The target is the protein archease from unclassified Deltaproteobacteria.

Target sequence: MGYELVEHTADIGIRVWADDAKGLFEEAARGFFDIITDIKNVTAQIERTVTVRGSGWEEVMVAWLTELLYLYEVKGLLFCDFSVAEADRGKVKGIARGERFNEKRHSIKTVVKAVTYHQLEIREQDGRWHTQIIFDI

Starting minibinder sequence: NEERERRKKEREEELEAKLYALFYKLVALQKRKDANSPAVKKKREEVLAQIDVAKKELRAVLAQ

This is the structural model for those sequences.
């Protein structure tokens, strides 16, 4: 399981890999928030249950990260820990854990405007799940 | 007083609902087959600008 930063001109992204679909969604969220802030400075004090639906893995992934972006941008919640309980081609249900943004403890590394479908493909090969997600900044 | 706090809460909820709708409008524009056309790109920028304005309004309401 893991993620790594992908940079391209005026945009930024992550490559994500995991041993199953649940882990892929968990690591994608972790990598997403590590783009936004230094995730090590976020503590898991508040929980939010997130359920999203879509048509196929890519749509569900965009919905998953977009809902988390909404919670950050609108509710001021930075997340650092994720537990996905259900993941299939039509639905993801999980718990995100974090805390309210605090300017004395958190710094914002990147302002993400949107999660994009650019070159988005979720694939499984030999029991290993992979994706790349590009963000509009 | 209680009336001021009620109006503030109602405005906050209005802005949050507007932002939710705008974020998912952005998702819908990105799913279009013609997402890279000039017309759709322009619409996308308009939605992003609306999101920015609504976020600033929400911050102002919360600061009261």
């Amino acid at each position: 399981m893991g993620y790594e930063l992908v940079e391209h001109t005026a945009d930024i992204g992550i490559r994500v890999w995991a041993d199953d679909a649940k882990g892929l969604f968990e690591e994608a969220a972790r990598g997403f928030f590590d783009i936004i802030t230094d995730i090590k400075n976020v503590t898991a004090q508040i929980e939010r249950t997130v359920t999203v639906r879509g048509s196929g893995w890519e749509e569900v992934m965009v919905a998953w990260l977009t809902e988390l972006l909404y919670l950050y941008e609108v509710k001021g919640l930075l997340f650092c820990d994720f537990s996905v309980a259900e993941a299939d081609r039509g639905k993801v249900k999980g718990i995100a854990r974090g805390e309210r943004f605090n300017e004395k403890r958190h710094s914002i590394k990147t302002v993400v405007k949107a999660v994009t479908y650019h070159q988005l493909e979720i694939r499984e090969q030999d029991g290993r799940w992979h994706t790349q997600i590009i963000f509009d900044i | 007083n209680e009336e001021r706090e009620r109006r503030k809460k109602e405005r906050e909820e209005e802005l949050e609902a507007k932002l939710y709708a705008l974020f998912y409008k952005l998702v819908a524009l990105q799913k279009r087959k013609d997402a890279n056309s000039p017309a759709v790109k322009k619409k996308r920028e308009e939605v992003l600008a609306q999101i920015d304005v609504a976020k600033k309004e929400l911050r102002a309401v919360l600061a009261q």

All structures and binding outcomes here are computed predictions, not measurements.

Against the target, the K9R/Q30F/K56A variant is predicted to perform far better than the starting design. In binder helix 1, Gln30 hydrogen-bonds to the backbone of target Val115 and rests against Thr116 and Tyr117. Phe30 instead lies across target Ala114, Thr116 and Asp136, while binder Arg44 loses its salt bridge to Asp136. Positions 9 and 56 make no lasting target contact before or after, so the new ring is the likeliest contributor, although it is not tested alone. This variant becomes the template, the best design so far, on which further swaps are made.

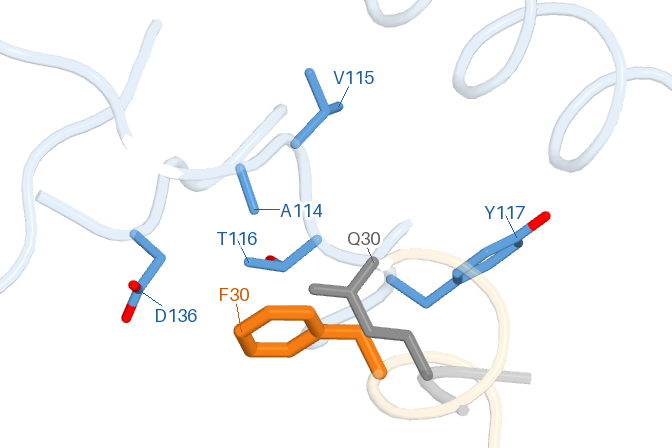
Q30F with target Ala114, Val115, Thr116, Tyr117 and Asp136; the old side chain is gray, the new one orange and the target residues blue. Dashes in these pictures mark polar contacts in a single prediction; the discussion ignores those that don't recur across predictions.

The E16D swap weakens predicted affinity for the target. Glu16, in binder helix 1, makes a backbone hydrogen bond to target Tyr70, leans on Val74 and Lys75, and forms a salt bridge with Lys75. Asp16 keeps the salt bridge and a hydrogen bond to Tyr70 but loses the packing, suggesting that side-chain length matters alongside charge. The template keeps Glu16.

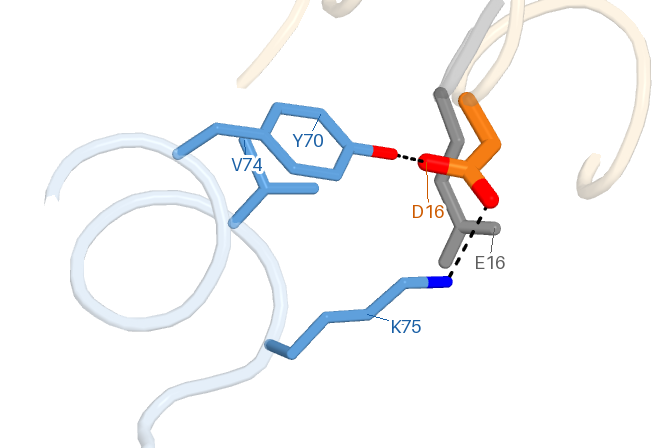
E16D with target Tyr70, Val74 and Lys75.

Judged against the template, the F23I variant's modelled hold on the target is far looser. Phe23, in binder helix 1, nestles among Thr66, Leu69, Tyr70 and Glu73 of a target helix, whereas Ile23 only grazes Thr66 and Tyr70. Binder Glu16 and Leu19 also slip off target Val74. The shorter, branched side chain probably cannot fill the ring's space, and the swap is dropped.

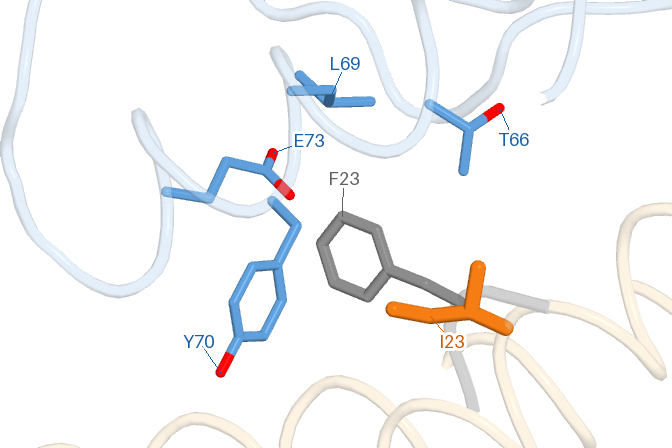
F23I with target Thr66, Leu69, Tyr70 and Glu73.

Checked in silico, E16M/F30Y/K31Y looks like a large downgrade. It removes the charges that pair binder Glu16 with target Lys75 and binder Lys31 with target Glu59, and adds a hydroxyl to the ring at position 30. No reliable bound arrangement emerges, so the new contacts are unknown and the loss cannot be assigned to one swap. The template stands.

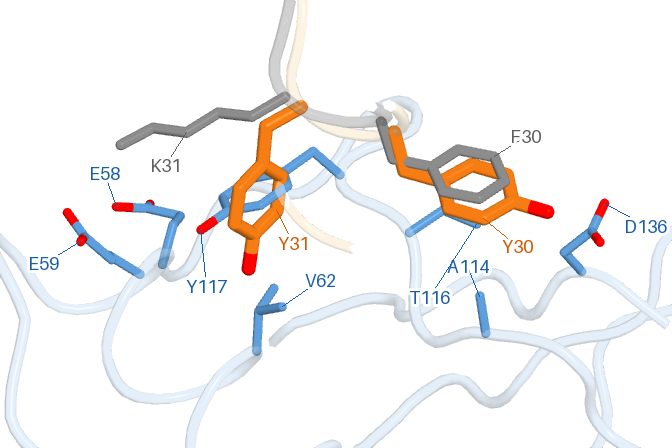
F30Y/K31Y, laid onto the template's pose, with target Glu58, Glu59, Val62, Ala114, Thr116, Tyr117 and Asp136.

Compared with the template, the E16D/Y24R/L58R variant is predicted to bind more weakly. Tyr24, in binder helix 1, touches target Thr66 and hydrogen-bonds to Glu67 and the Ala63 backbone; Arg24 finds no stable partner. In binder helix 2, Arg58 packs and hydrogen-bonds at target Val74, which Leu58 only brushes, but brings positive charge near target Lys75. Binder Asp16, already unfavorable alone, again loses packing. Any of these may contribute, and none is kept.

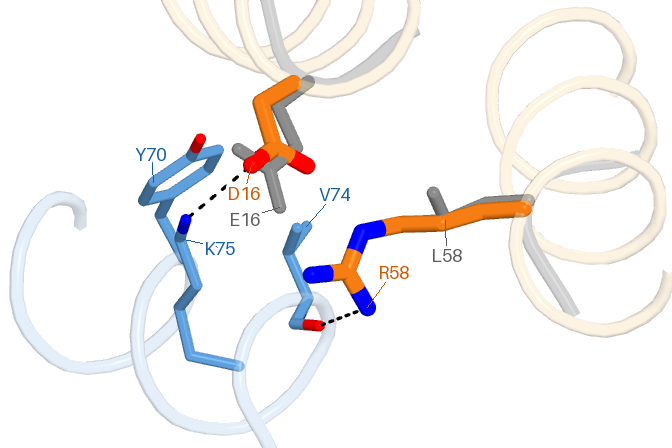
E16D/L58R with target Tyr70, Val74 and Lys75.

Against the target, the L48Y variant is predicted to perform better than the template. Leu48, in binder helix 2, rests on Lys113 of a target strand. Tyr48 preserves that contact and adds a hydrogen bond to target Asp136, which plausibly explains the gain. Elsewhere, binder Tyr24 settles against target Glu67 and binder Leu26 eases off target Ala114. L48Y joins the template.

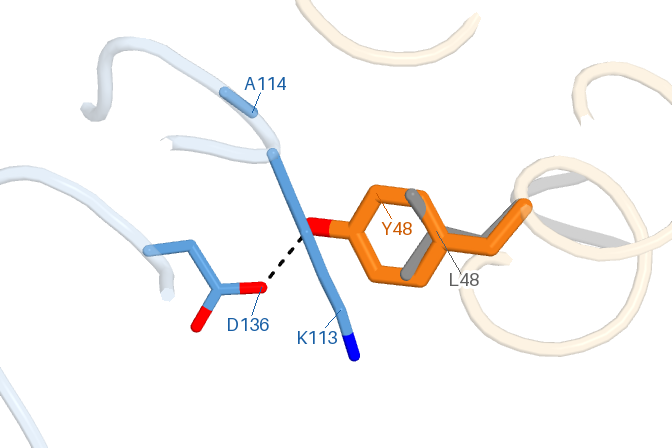
L48Y with target Lys113, Ala114 and Asp136.

The F23Y swap leaves predicted affinity about as it is. Binder Tyr23 retains the ring's contacts with target Leu69, Tyr70 and Glu73, though not Thr66, and its hydroxyl gains no hydrogen bond. The site appears to tolerate the extra polar group without rewarding it, and Phe23 stays in the template.

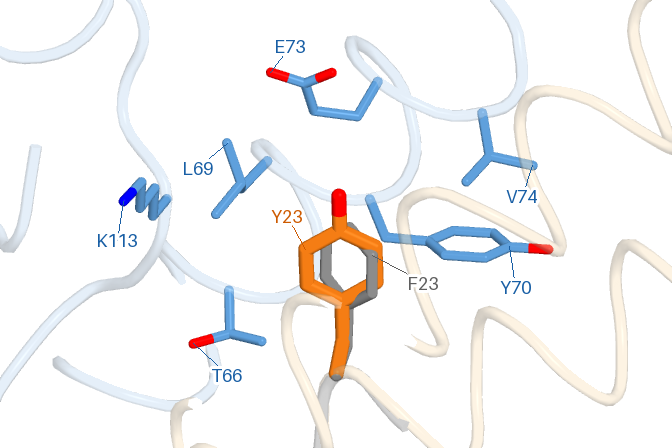
F23Y with target Thr66, Leu69, Tyr70, Glu73, Val74 and Lys113.

Judged against the template, the Y20R/F23Y/Y24R variant's computed hold is neither firmer nor looser. In binder helix 1, Arg20 replaces Tyr20's hydrogen bond and packing at target Glu67 with a salt bridge, and still lies against Tyr70. Binder Tyr23 stays on target Leu69 and Tyr70, while Arg24 gives up Tyr24's contacts. The new salt bridge may offset that loss, but this is not isolated. The template is unchanged.

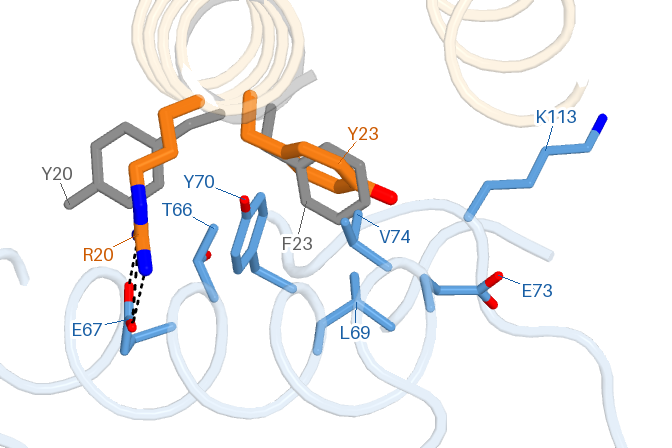
Y20R/F23Y with target Thr66, Glu67, Leu69, Tyr70, Glu73, Val74 and Lys113.

In silico, F30R/Y48W/L58G looks like a major downgrade. Arginine replaces the binder ring covering target Ala114 and Thr116, tryptophan lacks the tyrosine hydroxyl suited to target Asp136, and glycine tends to destabilize helices. The binder cannot be placed with confidence, so these remain possible causes only, and the variant is set aside.

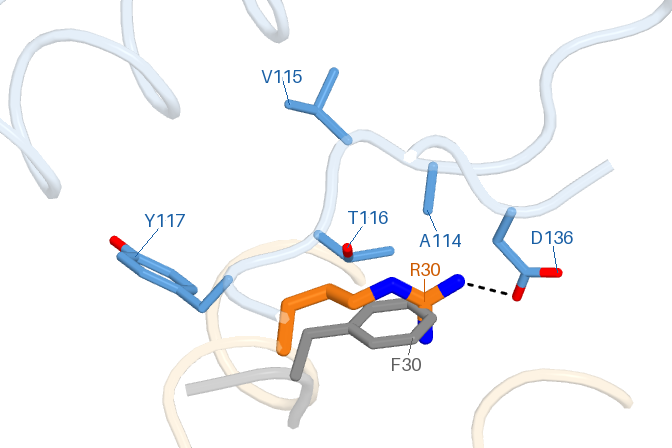
F30R with target Ala114, Val115, Thr116, Tyr117 and Asp136.

Relative to the template, the Y20R/L26I/F30H variant is expected to bind more weakly. Binder Arg20 again pairs with target Glu67, and Ile26, like Leu26, stays at the fringe of the interface. Binder His30 gains a hydrogen bond to target Asp136 but loses contact with Ala114. A smaller, more polar ring may suit this patch less well, though the swaps are not separated. None is carried forward.

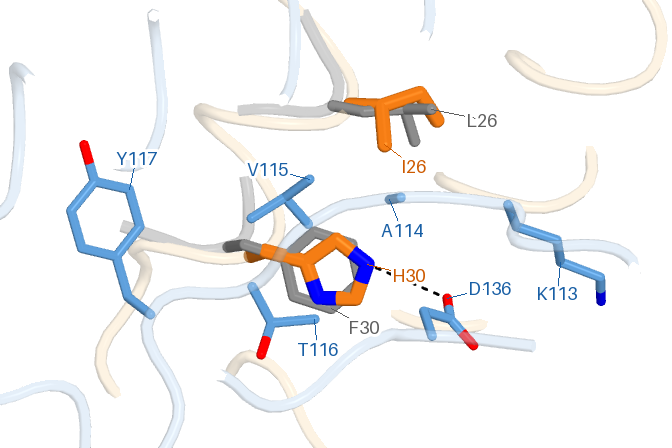
L26I/F30H with target Lys113, Ala114, Val115, Thr116, Tyr117 and Asp136.

Against the target, the L26F/F30L/L58E variant is predicted to perform far worse than the template. Binder Phe26 gains packing against target Lys113 and Ala114, but Leu30 meets only target Tyr117, leaving Phe30's patch. Binder Glu58, like Leu58, hardly reaches target Val74, and binder Glu16 and Tyr20 lose hydrogen bonds. Added bulk at position 26 apparently cannot make up for the other changes, so the template stands.

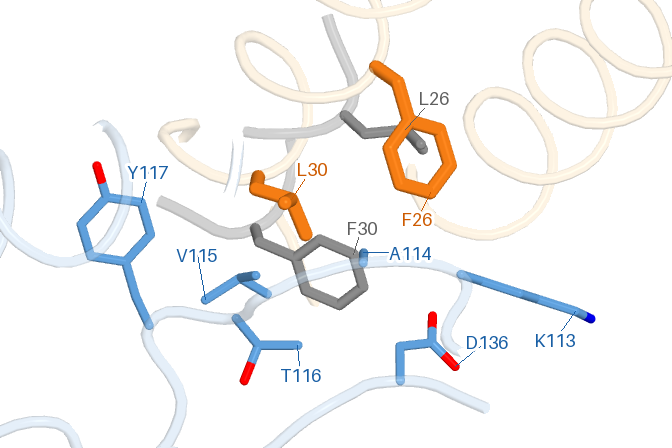
L26F/F30L with target Lys113, Ala114, Val115, Thr116, Tyr117 and Asp136.

The L19I swap leaves computed affinity essentially unchanged. In binder helix 1, Ile19 keeps Leu19's contact with target Val74 and also reaches Tyr70, while binder Tyr24 loses its packing against target Glu67. Either aliphatic side chain seems adequate here, and the template retains Leu19.

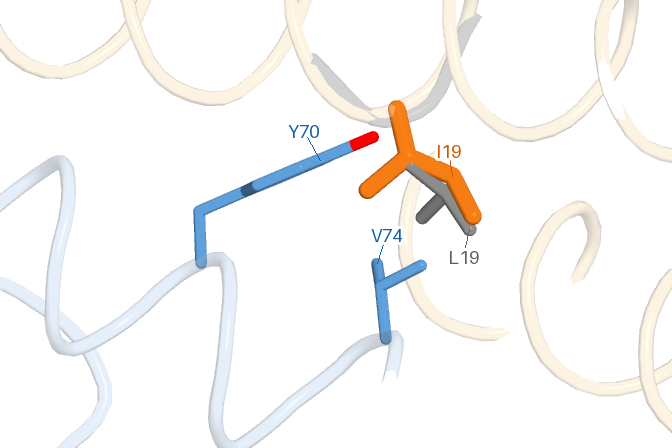
L19I with target Tyr70 and Val74.

Judged against the template, the E16V/F23V/K31E variant's predicted hold is far looser. Binder Val16 cannot form a salt bridge with target Lys75, Val23 is much smaller than the ring it replaces, and Glu31 carries the same charge as Lys31's partner, target Glu59. Each is a plausible liability, but there is no dependable model of the complex to distinguish them. All are discarded.

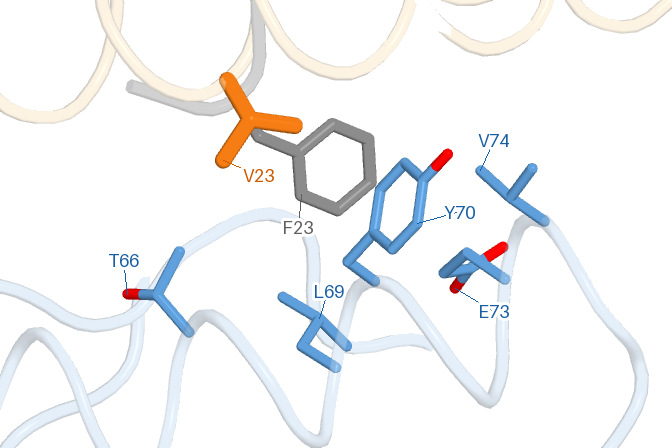
F23V, laid onto the template's pose, with target Thr66, Leu69, Tyr70, Glu73 and Val74.

Checked computationally, F23R looks like a steep downgrade. Binder Arg23 forms a salt bridge with target Glu73 but gives up all of Phe23's packing, and binder Glu16 and Leu19 lose touch with target Val74. Even with another new salt bridge, from binder Glu12 to target Lys75, charge pairing seems a poor substitute for the ring. The template keeps Phe23.

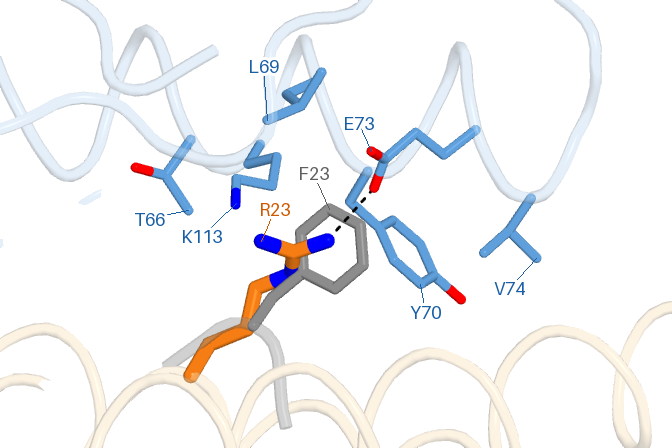
F23R with target Thr66, Leu69, Tyr70, Glu73, Val74 and Lys113.

Set beside the template, the Y20K/K31W/Y48K variant is predicted to bind far more weakly. Binder Lys20 pairs with target Glu67. Binder Trp31 packs against target Val62, Thr66 and Tyr117 and hydrogen-bonds to the Val115 backbone, but forfeits the salt bridge to Glu59. Binder Lys48 loses Tyr48's contacts with target Lys113 and Asp136. The losses may outweigh the new packing, and the variant is not adopted.

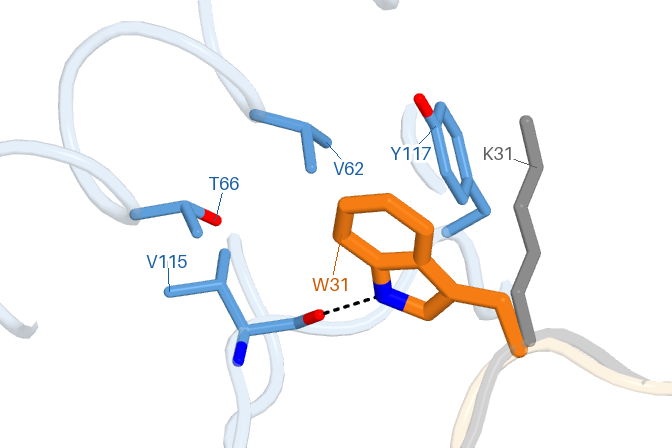
K31W, with the old binder laid onto the new pose, beside target Val62, Thr66, Val115 and Tyr117.

Against the target, the F23W/F30Y/Y48M variant's modelled performance is far worse than the template's. Binder Trp23 stays on target Leu69, Tyr70 and Glu73 but leaves Thr66, and binder Val27 parts from target Val62. Binder Met48 still touches target Lys113 but lacks the hydrogen bond to Asp136, which binder Tyr30 now makes. These modest contact changes do not readily explain so large a drop. The template stands.

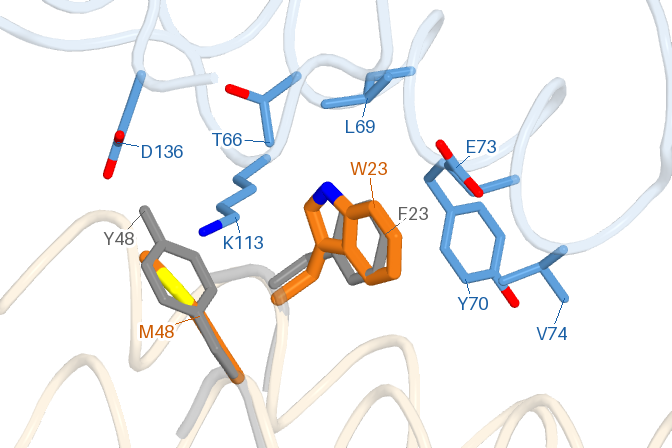
F23W/Y48M with target Thr66, Leu69, Tyr70, Glu73, Val74, Lys113 and Asp136.

The Y24H swap weakens predicted affinity. Binder His24 keeps neither Tyr24's hydrogen bonds to target Ala63 and Glu67 nor its packing against Thr66 and Glu67, and binder Phe23 also loses target Thr66. Histidine is probably too short to bridge these residues, and unlike Y20R/F23Y/Y24R, this variant has no new salt bridge that might compensate. The template keeps Tyr24.

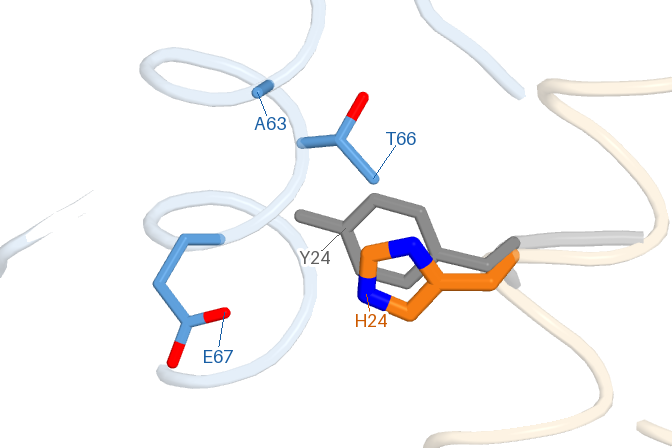
Y24H with target Ala63, Thr66 and Glu67.

The best design overall carries K9R/Q30F/L48Y/K56A. It is predicted to bind far better than the starting design, with a confidently modelled interface.

Final sequence: NEERERRKREREEELEAKLYALFYKLVALFKRKDANSPAVKKKREEVYAQIDVAKAELRAVLAQ

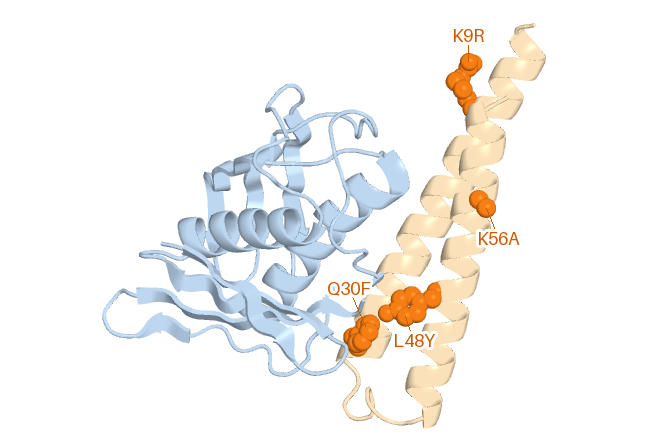
The final complex, with the target pale blue, the binder pale orange and the side chains changed by K9R/Q30F/L48Y/K56A as orange spheres.

For this target, the predictions favor a binder face of aromatic side chains flanked by complementary charges. Binder position 23 is best served by phenylalanine or tyrosine against target Leu69, Tyr70 and Glu73. Phenylalanine is favored at position 30, over target Ala114, Thr116 and Asp136, although every change there is accompanied by other swaps. Tyrosine at position 48 improves on leucine, combining contact with target Lys113 and a hydrogen bond to Asp136. Binder Tyr20 and Tyr24 engage the region around target Glu67, though arginines at both are tolerated together with F23Y.

Around these rings, the favored design places aliphatic side chains against target valines: leucine or isoleucine at binder position 19 on Val74, and binder Val27 on Val62. Binder Glu16, Lys31 and Lys55 pair with target Lys75, Glu59 and Glu73, respectively. The predictions argue against isoleucine or arginine at binder position 23, aspartate at 16 and histidine at 24, and, less directly, against giving up Lys31 or Tyr48. An added salt bridge or hydrogen bond brings no predicted gain in variants that surrender aromatic packing to obtain it.